# Design review: a minibinder for a DUF6514 family protein from Evtepia sp.

Target sequence: MRKLLLGEADLTEWAGDPLTCRYQLLVRTTPPPVCCESYGISVEIVQTGEREEVWDLTVRPDRIQELAEQLIGGGVTPCSLRDIVEDWL

Starting minibinder: MRRLRRMFRRIFRDAARRIGSRDPARIRIAAMRELQRLARQVGLSLAEFEEVIRDAFAEFKARHLDQ

The two are predicted to dock like this:
Amino acid sequence: MRKLLLGEADLTEWAGDPLTCRYQLLVRTTPPPVCCESYGISVEIVQTGEREEVWDLTVRPDRIQELAEQLIGGGVTPCSLRDIVEDWL
Amino acid sequence: MRRLRRMFRRIFRDAARRIGSRDPARIRIAAMRELQRLARQVGLSLAEFEEVIRDAFAEFKARHLDQ
Repeated sequence: MRKLLLGEADLTEWAGDPLTCRYQLLVRTTPPPVCCESYGISVEIVQTGEREEVWDLTVRPDRIQELAEQLIGGGVTPCSLRDIVEDWL
Repeated sequence: MRRLRRMFRRIFRDAARRIGSRDPARIRIAAMRELQRLARQVGLSLAEFEEVIRDAFAEFKARHLDQ
């Protein structure tokens, strides 16, 4: 299992206090018989440690890259991640 | 609280129109920065913001996307 930093979004302007969302790619292998890499997303608020992880969203690197770019651009927070992912699938 | 949810729903409609999409995930993401600015303007905490956005988006989907 691997976690790779994707980027950060600075929400300090909105919050009025330091607020940074950190986004990570979650990588692990699906069990047999398929045995391929599966990708998920983690979002963490650096200042509070609030974090949400969703594993195994897709096996396609292009799909997860597009989703990650959208999440970072929108400054998506941990609480919103799971709701958005449910609609994304 | 009802007024705020209506304002959030309007922002979702504007975002959907701006990006030309009916995809719920894309719409919610596209609206996030404007929603964050409104939350700051009215003084919502993060917890209050997340509660309002969840309720408002559920209503938006039911009214404008579930057809």

All structures and binding effects described here, however plausible, were computed rather than measured.

## R33Q, R40A, R54E and K61S

Incorporating R33Q, R40A, R54E and K61S sharply reduced predicted affinity relative to the starting design. On binder helix 2, R33 had hydrogen-bonded to the backbone of target G73, and R40 had rested against target W14. On helix 3, R54 and K61 had formed salt bridges with target D83 and D87. The candidate could not be placed reliably. Stripping positive charge from opposite these acids was a likely cause, though no edit was tested alone.

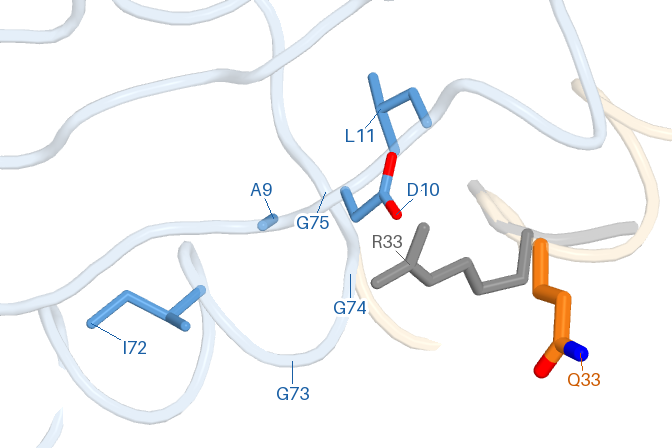
R33Q overlaid on the earlier pose near target G73 and G74, with the old side chain gray, the new one orange and target residues blue. Only one of the repeated predictions is pictured each time, with dashes for its possible hydrogen bonds; the discussion ignores those that don't recur across predictions.

## R28I, F49Y, E50D and K61M

The binder was changed by R28I, F49Y, E50D and K61M, and a large predicted impairment followed. Binder R28, on helix 2, had hydrogen-bonded to target S80 and paired with target D83. Binder F49 had touched target W14, and binder E50 had hydrogen-bonded to target T77 and S80. No dependable pose emerged, perhaps because neutral side chains at 28 and 61 could not sustain salt bridges.

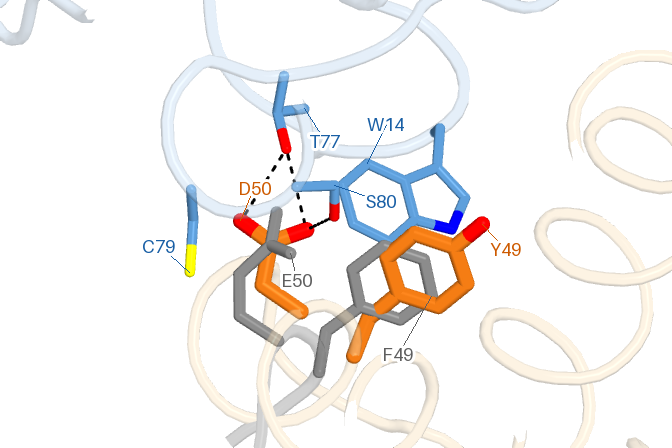
E50D and F49Y with target W14, T77, C79 and S80.

## I29Y

With I29Y in place, predicted binding was far weaker than for the current lead, still the starting design. Binder I29, on helix 2, had nestled against target Q70, L71 and I84. With tyrosine, the binding mode became uncertain, suggesting that this largely hydrophobic spot suited a compact aliphatic group better than a long, hydroxyl-tipped ring.

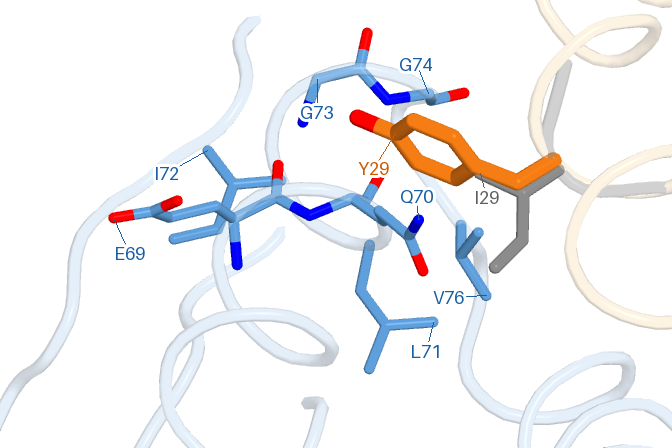
I29Y overlaid on the earlier pose near target Q70, L71 and V76.

## F49N

Due to F49N, the modelled interaction was severely undermined. Binder F49, on helix 3, had lain against the indole of target W14, and the asparagine candidate found no convincing pose. A small polar amide probably could not replace that aromatic contact, and may also have supported the binder's fold less well.

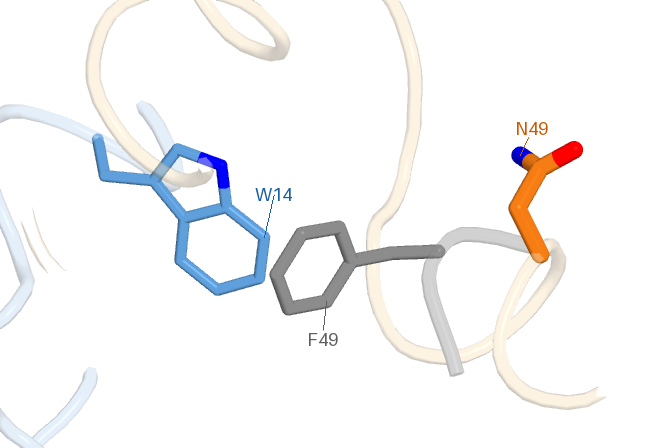
F49N overlaid on the earlier pose beside target W14.

## Q36T, A39H, F49Y and F57N

For the binder carrying Q36T, A39H, F49Y and F57N, predicted association was strongly disfavored relative to the current lead. Binder Q36, A39 and F49 had all met target W14, with Q36 also hydrogen-bonding to the backbone of target G75. Binder F57 had only grazed target D87. The complex could not be modelled reliably, possibly because the tryptophan's surroundings were reshaped so extensively.

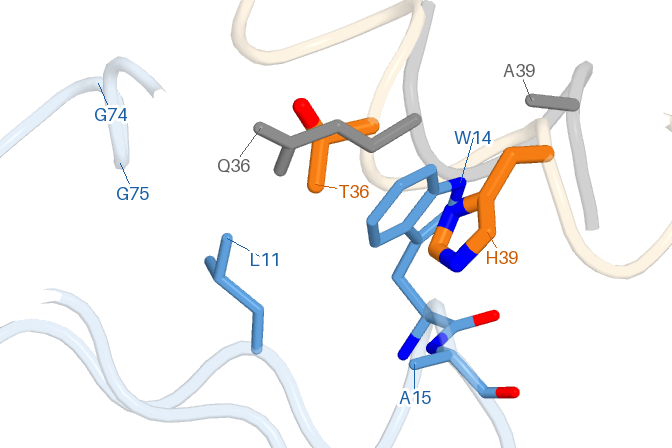
Q36T and A39H overlaid on the earlier pose near target W14 and G75.

## M32S and R40Q

What M32S and R40Q did was boost predicted binding, and this candidate became the current lead. Binder M32 had leaned on target G74 and V76, whereas serine hydrogen-bonded to the G74 backbone. At binder position 40, glutamine traded arginine's contact with target W14 for one with target T12 and a hydrogen bond to the target E13 backbone. Binder R33 also gained a hydrogen bond to the target D10 backbone. Neutral polar groups seemed to suit this exposed main chain, though neither edit could be credited separately.

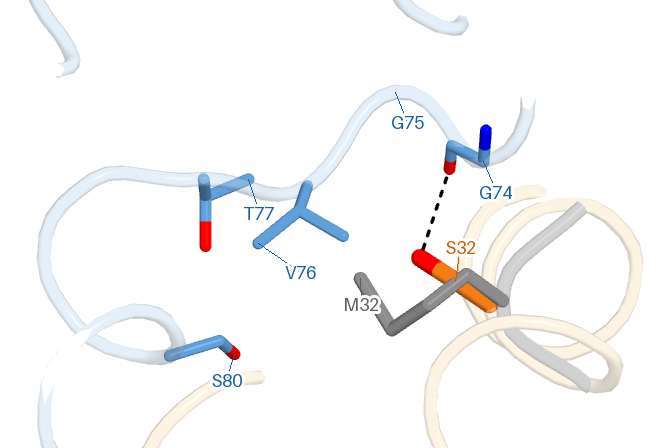
M32S with target G74, G75 and V76.

## A25H, S32Y, Q36I and I53E

Incorporating A25H, S32Y, Q36I and I53E greatly reduced predicted affinity. Binder H25 kept alanine's contacts with target D87 and W88. Binder Y32 gave up the hydrogen bond to target G74 for others to target T77 and S80, and binder E53 also bonded to S80. Binder I36 touched target L11 and W14 but could not hydrogen-bond to target G75. Meanwhile, binder R28 and E50 lost their bonds to target S80 and T77, respectively. The new contacts apparently displaced more useful ones.

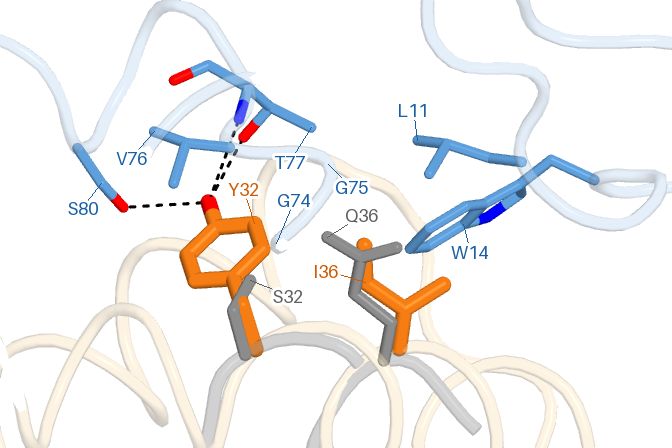
S32Y and Q36I with target L11, W14, G74, T77 and S80.

## A25Y, R28M, Q36M and K61F

The binder was changed by A25Y, R28M, Q36M and K61F, and predicted binding suffered badly. No trustworthy pose remained. The edits put bulk where binder A25 had met target D87 and W88, and removed side chains that had bonded to target G75, S80, D83 and D87. Hydrophobic groups were probably poor partners for those polar sites.

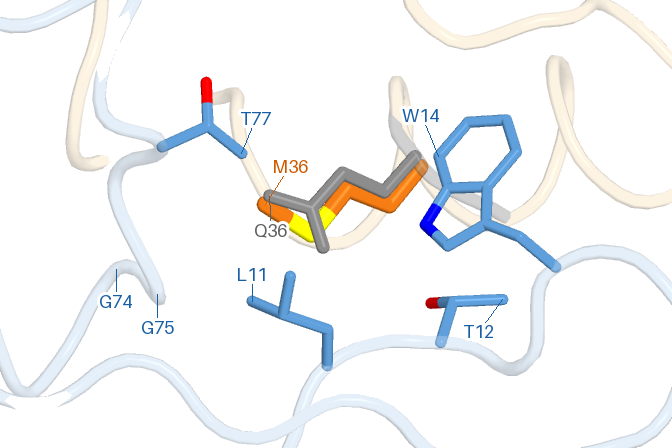
Q36M overlaid on the earlier pose near target W14 and G75.

## Q40N, L46I, F49V and I53S

With Q40N, L46I, F49V and I53S in place, predicted binding was much weaker than for the current lead. The binder shifted. Its residues 46 and 49 left target W14 for target C79, and its shorter N40 no longer bonded to the target E13 backbone. Binder S53 merely brushed target D83, and the hydrogen bonds from binder R28 and S32 to target S80 and G74 disappeared. Contacts around the tryptophan may have been holding the binder in register.

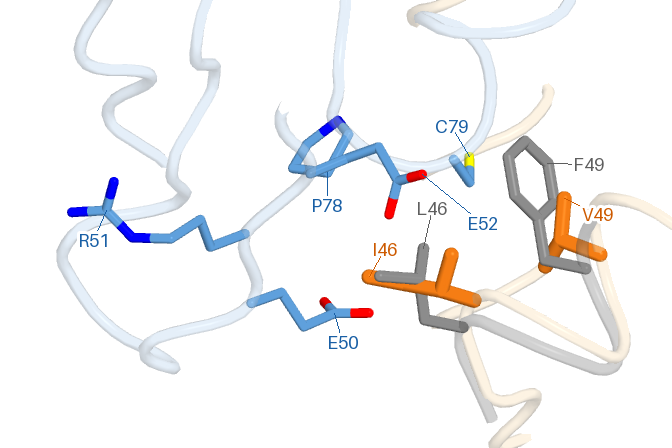
L46I and F49V near target E50 and C79, with the old binder overlaid on the new pose.

## M7R, V42S, E50G and D66L

Due to M7R, V42S, E50G and D66L, the modelled interaction was reinforced, and all four entered the current lead. Binder positions 7 (helix 1), 42 (helix 2) and 66 (a loop) made no lasting target contact before or after. E50G gave up hydrogen bonds to target T77 and S80, leaving a faint touch on target C79. The contacts did not explain the gain, although removing an acid near an acidic target surface might have helped.

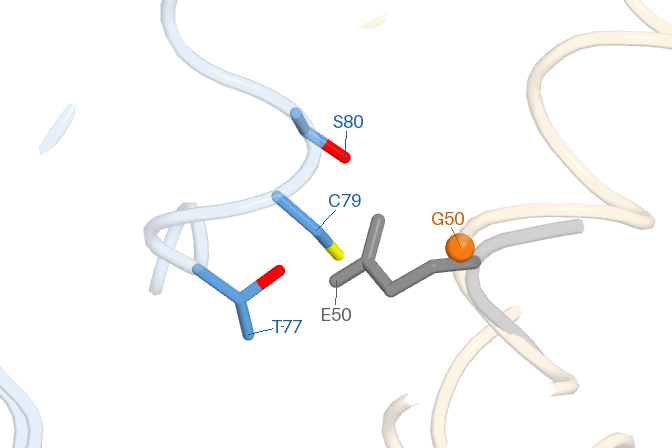
E50G with target T77, C79 and S80.

## R28K and S45P

For the binder carrying R28K and S45P, predicted association was heavily disfavored relative to the current lead. Lysine at binder position 28 lost arginine's hydrogen bond to target S80 and moved its salt bridge from target D83 to D87. Binder loop residue 45 lost a marginal contact with target W14, as did binder L46 its firmer one. Backbone hydrogen bonds to target D10 and G75 also vanished. Arginine's broad guanidinium may have mattered beyond its charge, but the proline could equally have disturbed the loop.

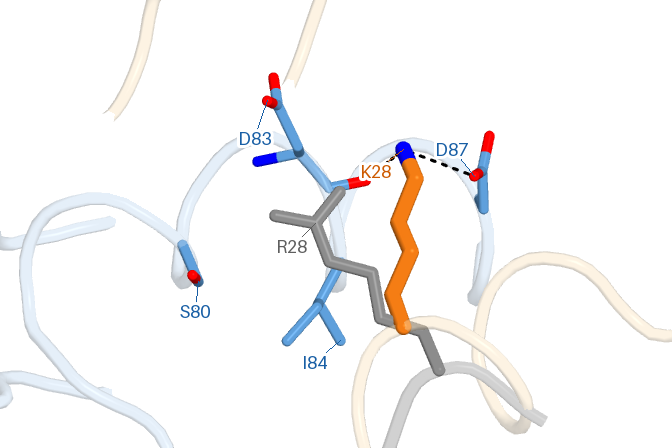
R28K with target S80, D83, I84 and D87.

## I53A

What I53A did was cut predicted binding steeply. Binder I53, on helix 3, had only skimmed target S80, and alanine made no persistent contact. Yet binder S32, R33 and Q36 lost their hydrogen bonds to the backbones of target G74, D10 and G75, respectively. Isoleucine probably acted indirectly, bracing the binder's helices so that helix 2 stayed aligned.

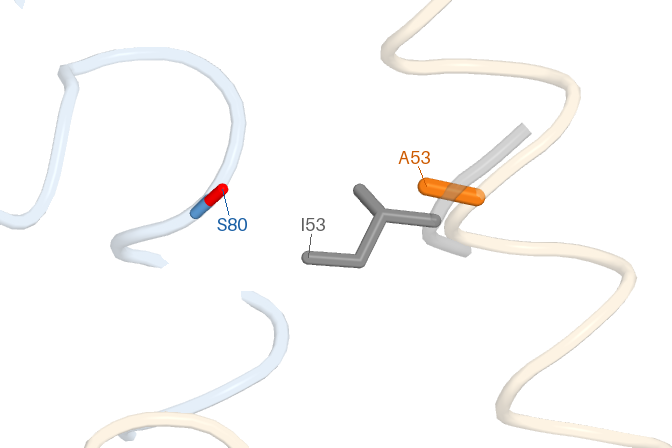
I53A beside target S80.

## R26E, I29N, R33P and A39Q

Incorporating R26E, I29N, R33P and A39Q, all on binder helix 2, drastically reduced predicted affinity. No credible pose was found. Binder R26 had been peripheral, near target Q70, and binder A39 had touched target W14. Likelier causes were the polar asparagine facing target L71, V76 and I84, and the proline, which removed arginine's bonds to target D10 and G73 and could distort the helix.

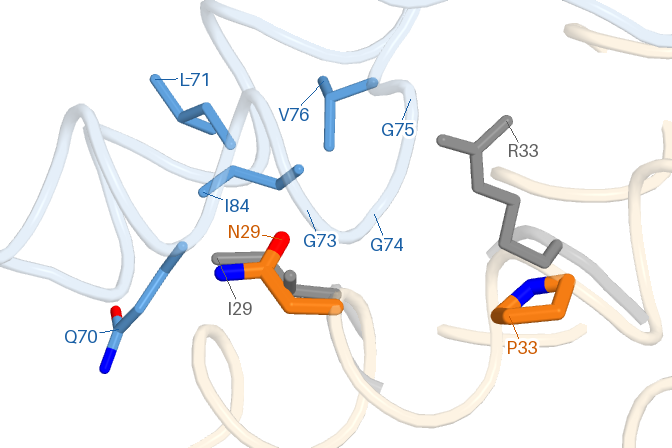
R33P and I29N overlaid on the earlier pose near target L71, G73, V76 and I84.

## L44Y

The binder was changed by L44Y, and predicted binding was impaired. Binder L44, in the loop between helices 2 and 3, had lightly touched target W14, while tyrosine made no sustained contact. Despite some new contacts elsewhere, binder R28 lost its salt bridge to target D83, and binder S32 its hydrogen bond to target G74. The larger ring may have nudged the helices out of position.

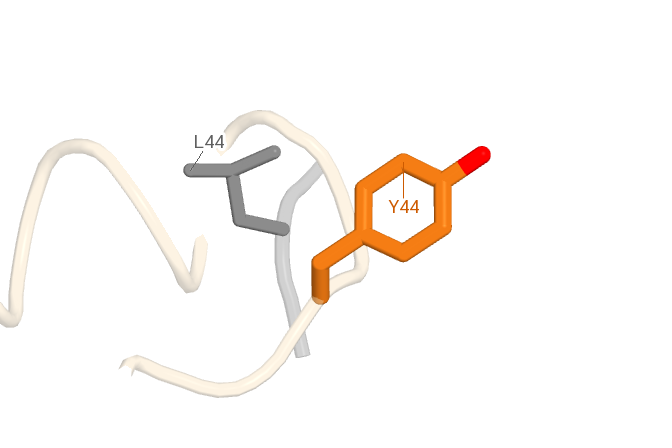
L44Y, with no target residue near enough to draw.

## R26H, R28G, Q40K and G50L

With R26H, R28G, Q40K and G50L in place, predicted binding was far weaker than for the current lead, and the pose was unresolved. Binder positions 26 and 50 had made little contact, while binder Q40 had bonded to the target E13 backbone. Glycine at 28 was the chief suspect, since it erased the links to target S80, D83 and I84 and tends to destabilize helices.

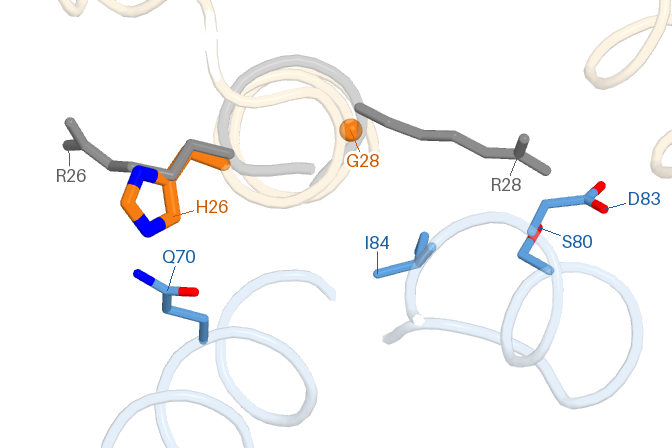
R28G and R26H overlaid on the earlier pose near target Q70, S80, D83 and I84.

## L35A

Due to L35A, the modelled interaction was strengthened, and the edit was kept. Neither leucine nor alanine at this helix 2 position engaged the target consistently. However, binder R33 gained a salt bridge with target E13, and binder Q36 came into contact with the same residue. The smaller side chain may have let the helix settle closer to that loop.

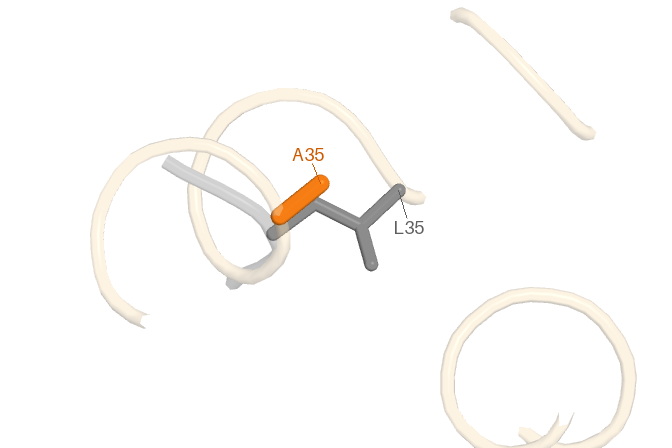
L35A, with no target residue near enough to draw.

## The final design and what the target favors

The L35A candidate was the best overall, with a confidently modelled interface and much better predicted binding than the start. It carried M7R, M32S, L35A, R40Q, V42S, E50G and D66L.

Final sequence: MRRLRRRFRRIFRDAARRIGSRDPARIRIAASREAQRLAQQSGLSLAEFGEVIRDAFAEFKARHLLQ

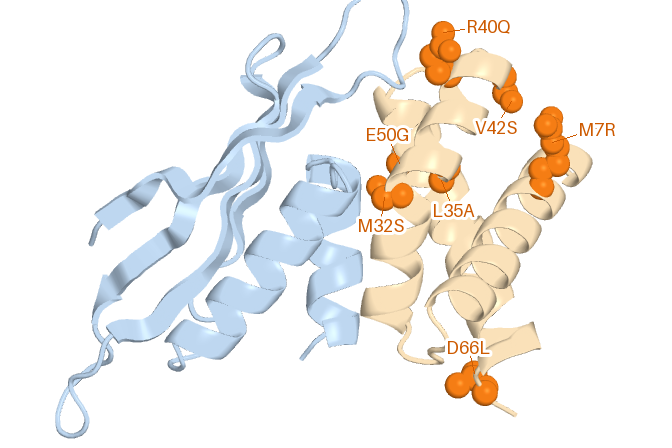
The final complex, with the target pale blue, the binder pale orange and side chains that differ from the start as orange spheres.

The predictions favored positive charge opposite target D83 and D87, supplied by binder R28, R54 and K61, although these were only ever edited alongside other positions. Binder I29 provided a compact hydrophobic group against target L71, V76 and I84, with a small A25 nearby. Target W14 was best served by binder F49, together with A39 and L46. Along the target's D10–W14 and G73–G75 stretches, the favored partners were the hydrogen-bonding binder residues S32, R33, Q36 and Q40.

Behind the interface, the predictions preferred alanine at binder position 35, leucine at 44 and isoleucine at 53, while binder E50 proved dispensable. Single edits argued against tyrosine at 29 or 44, asparagine at 49 and alanine at 53. Combined edits suggested, less firmly, avoiding the loss of the basic residues, bulk at 32, and proline or glycine within helix 2.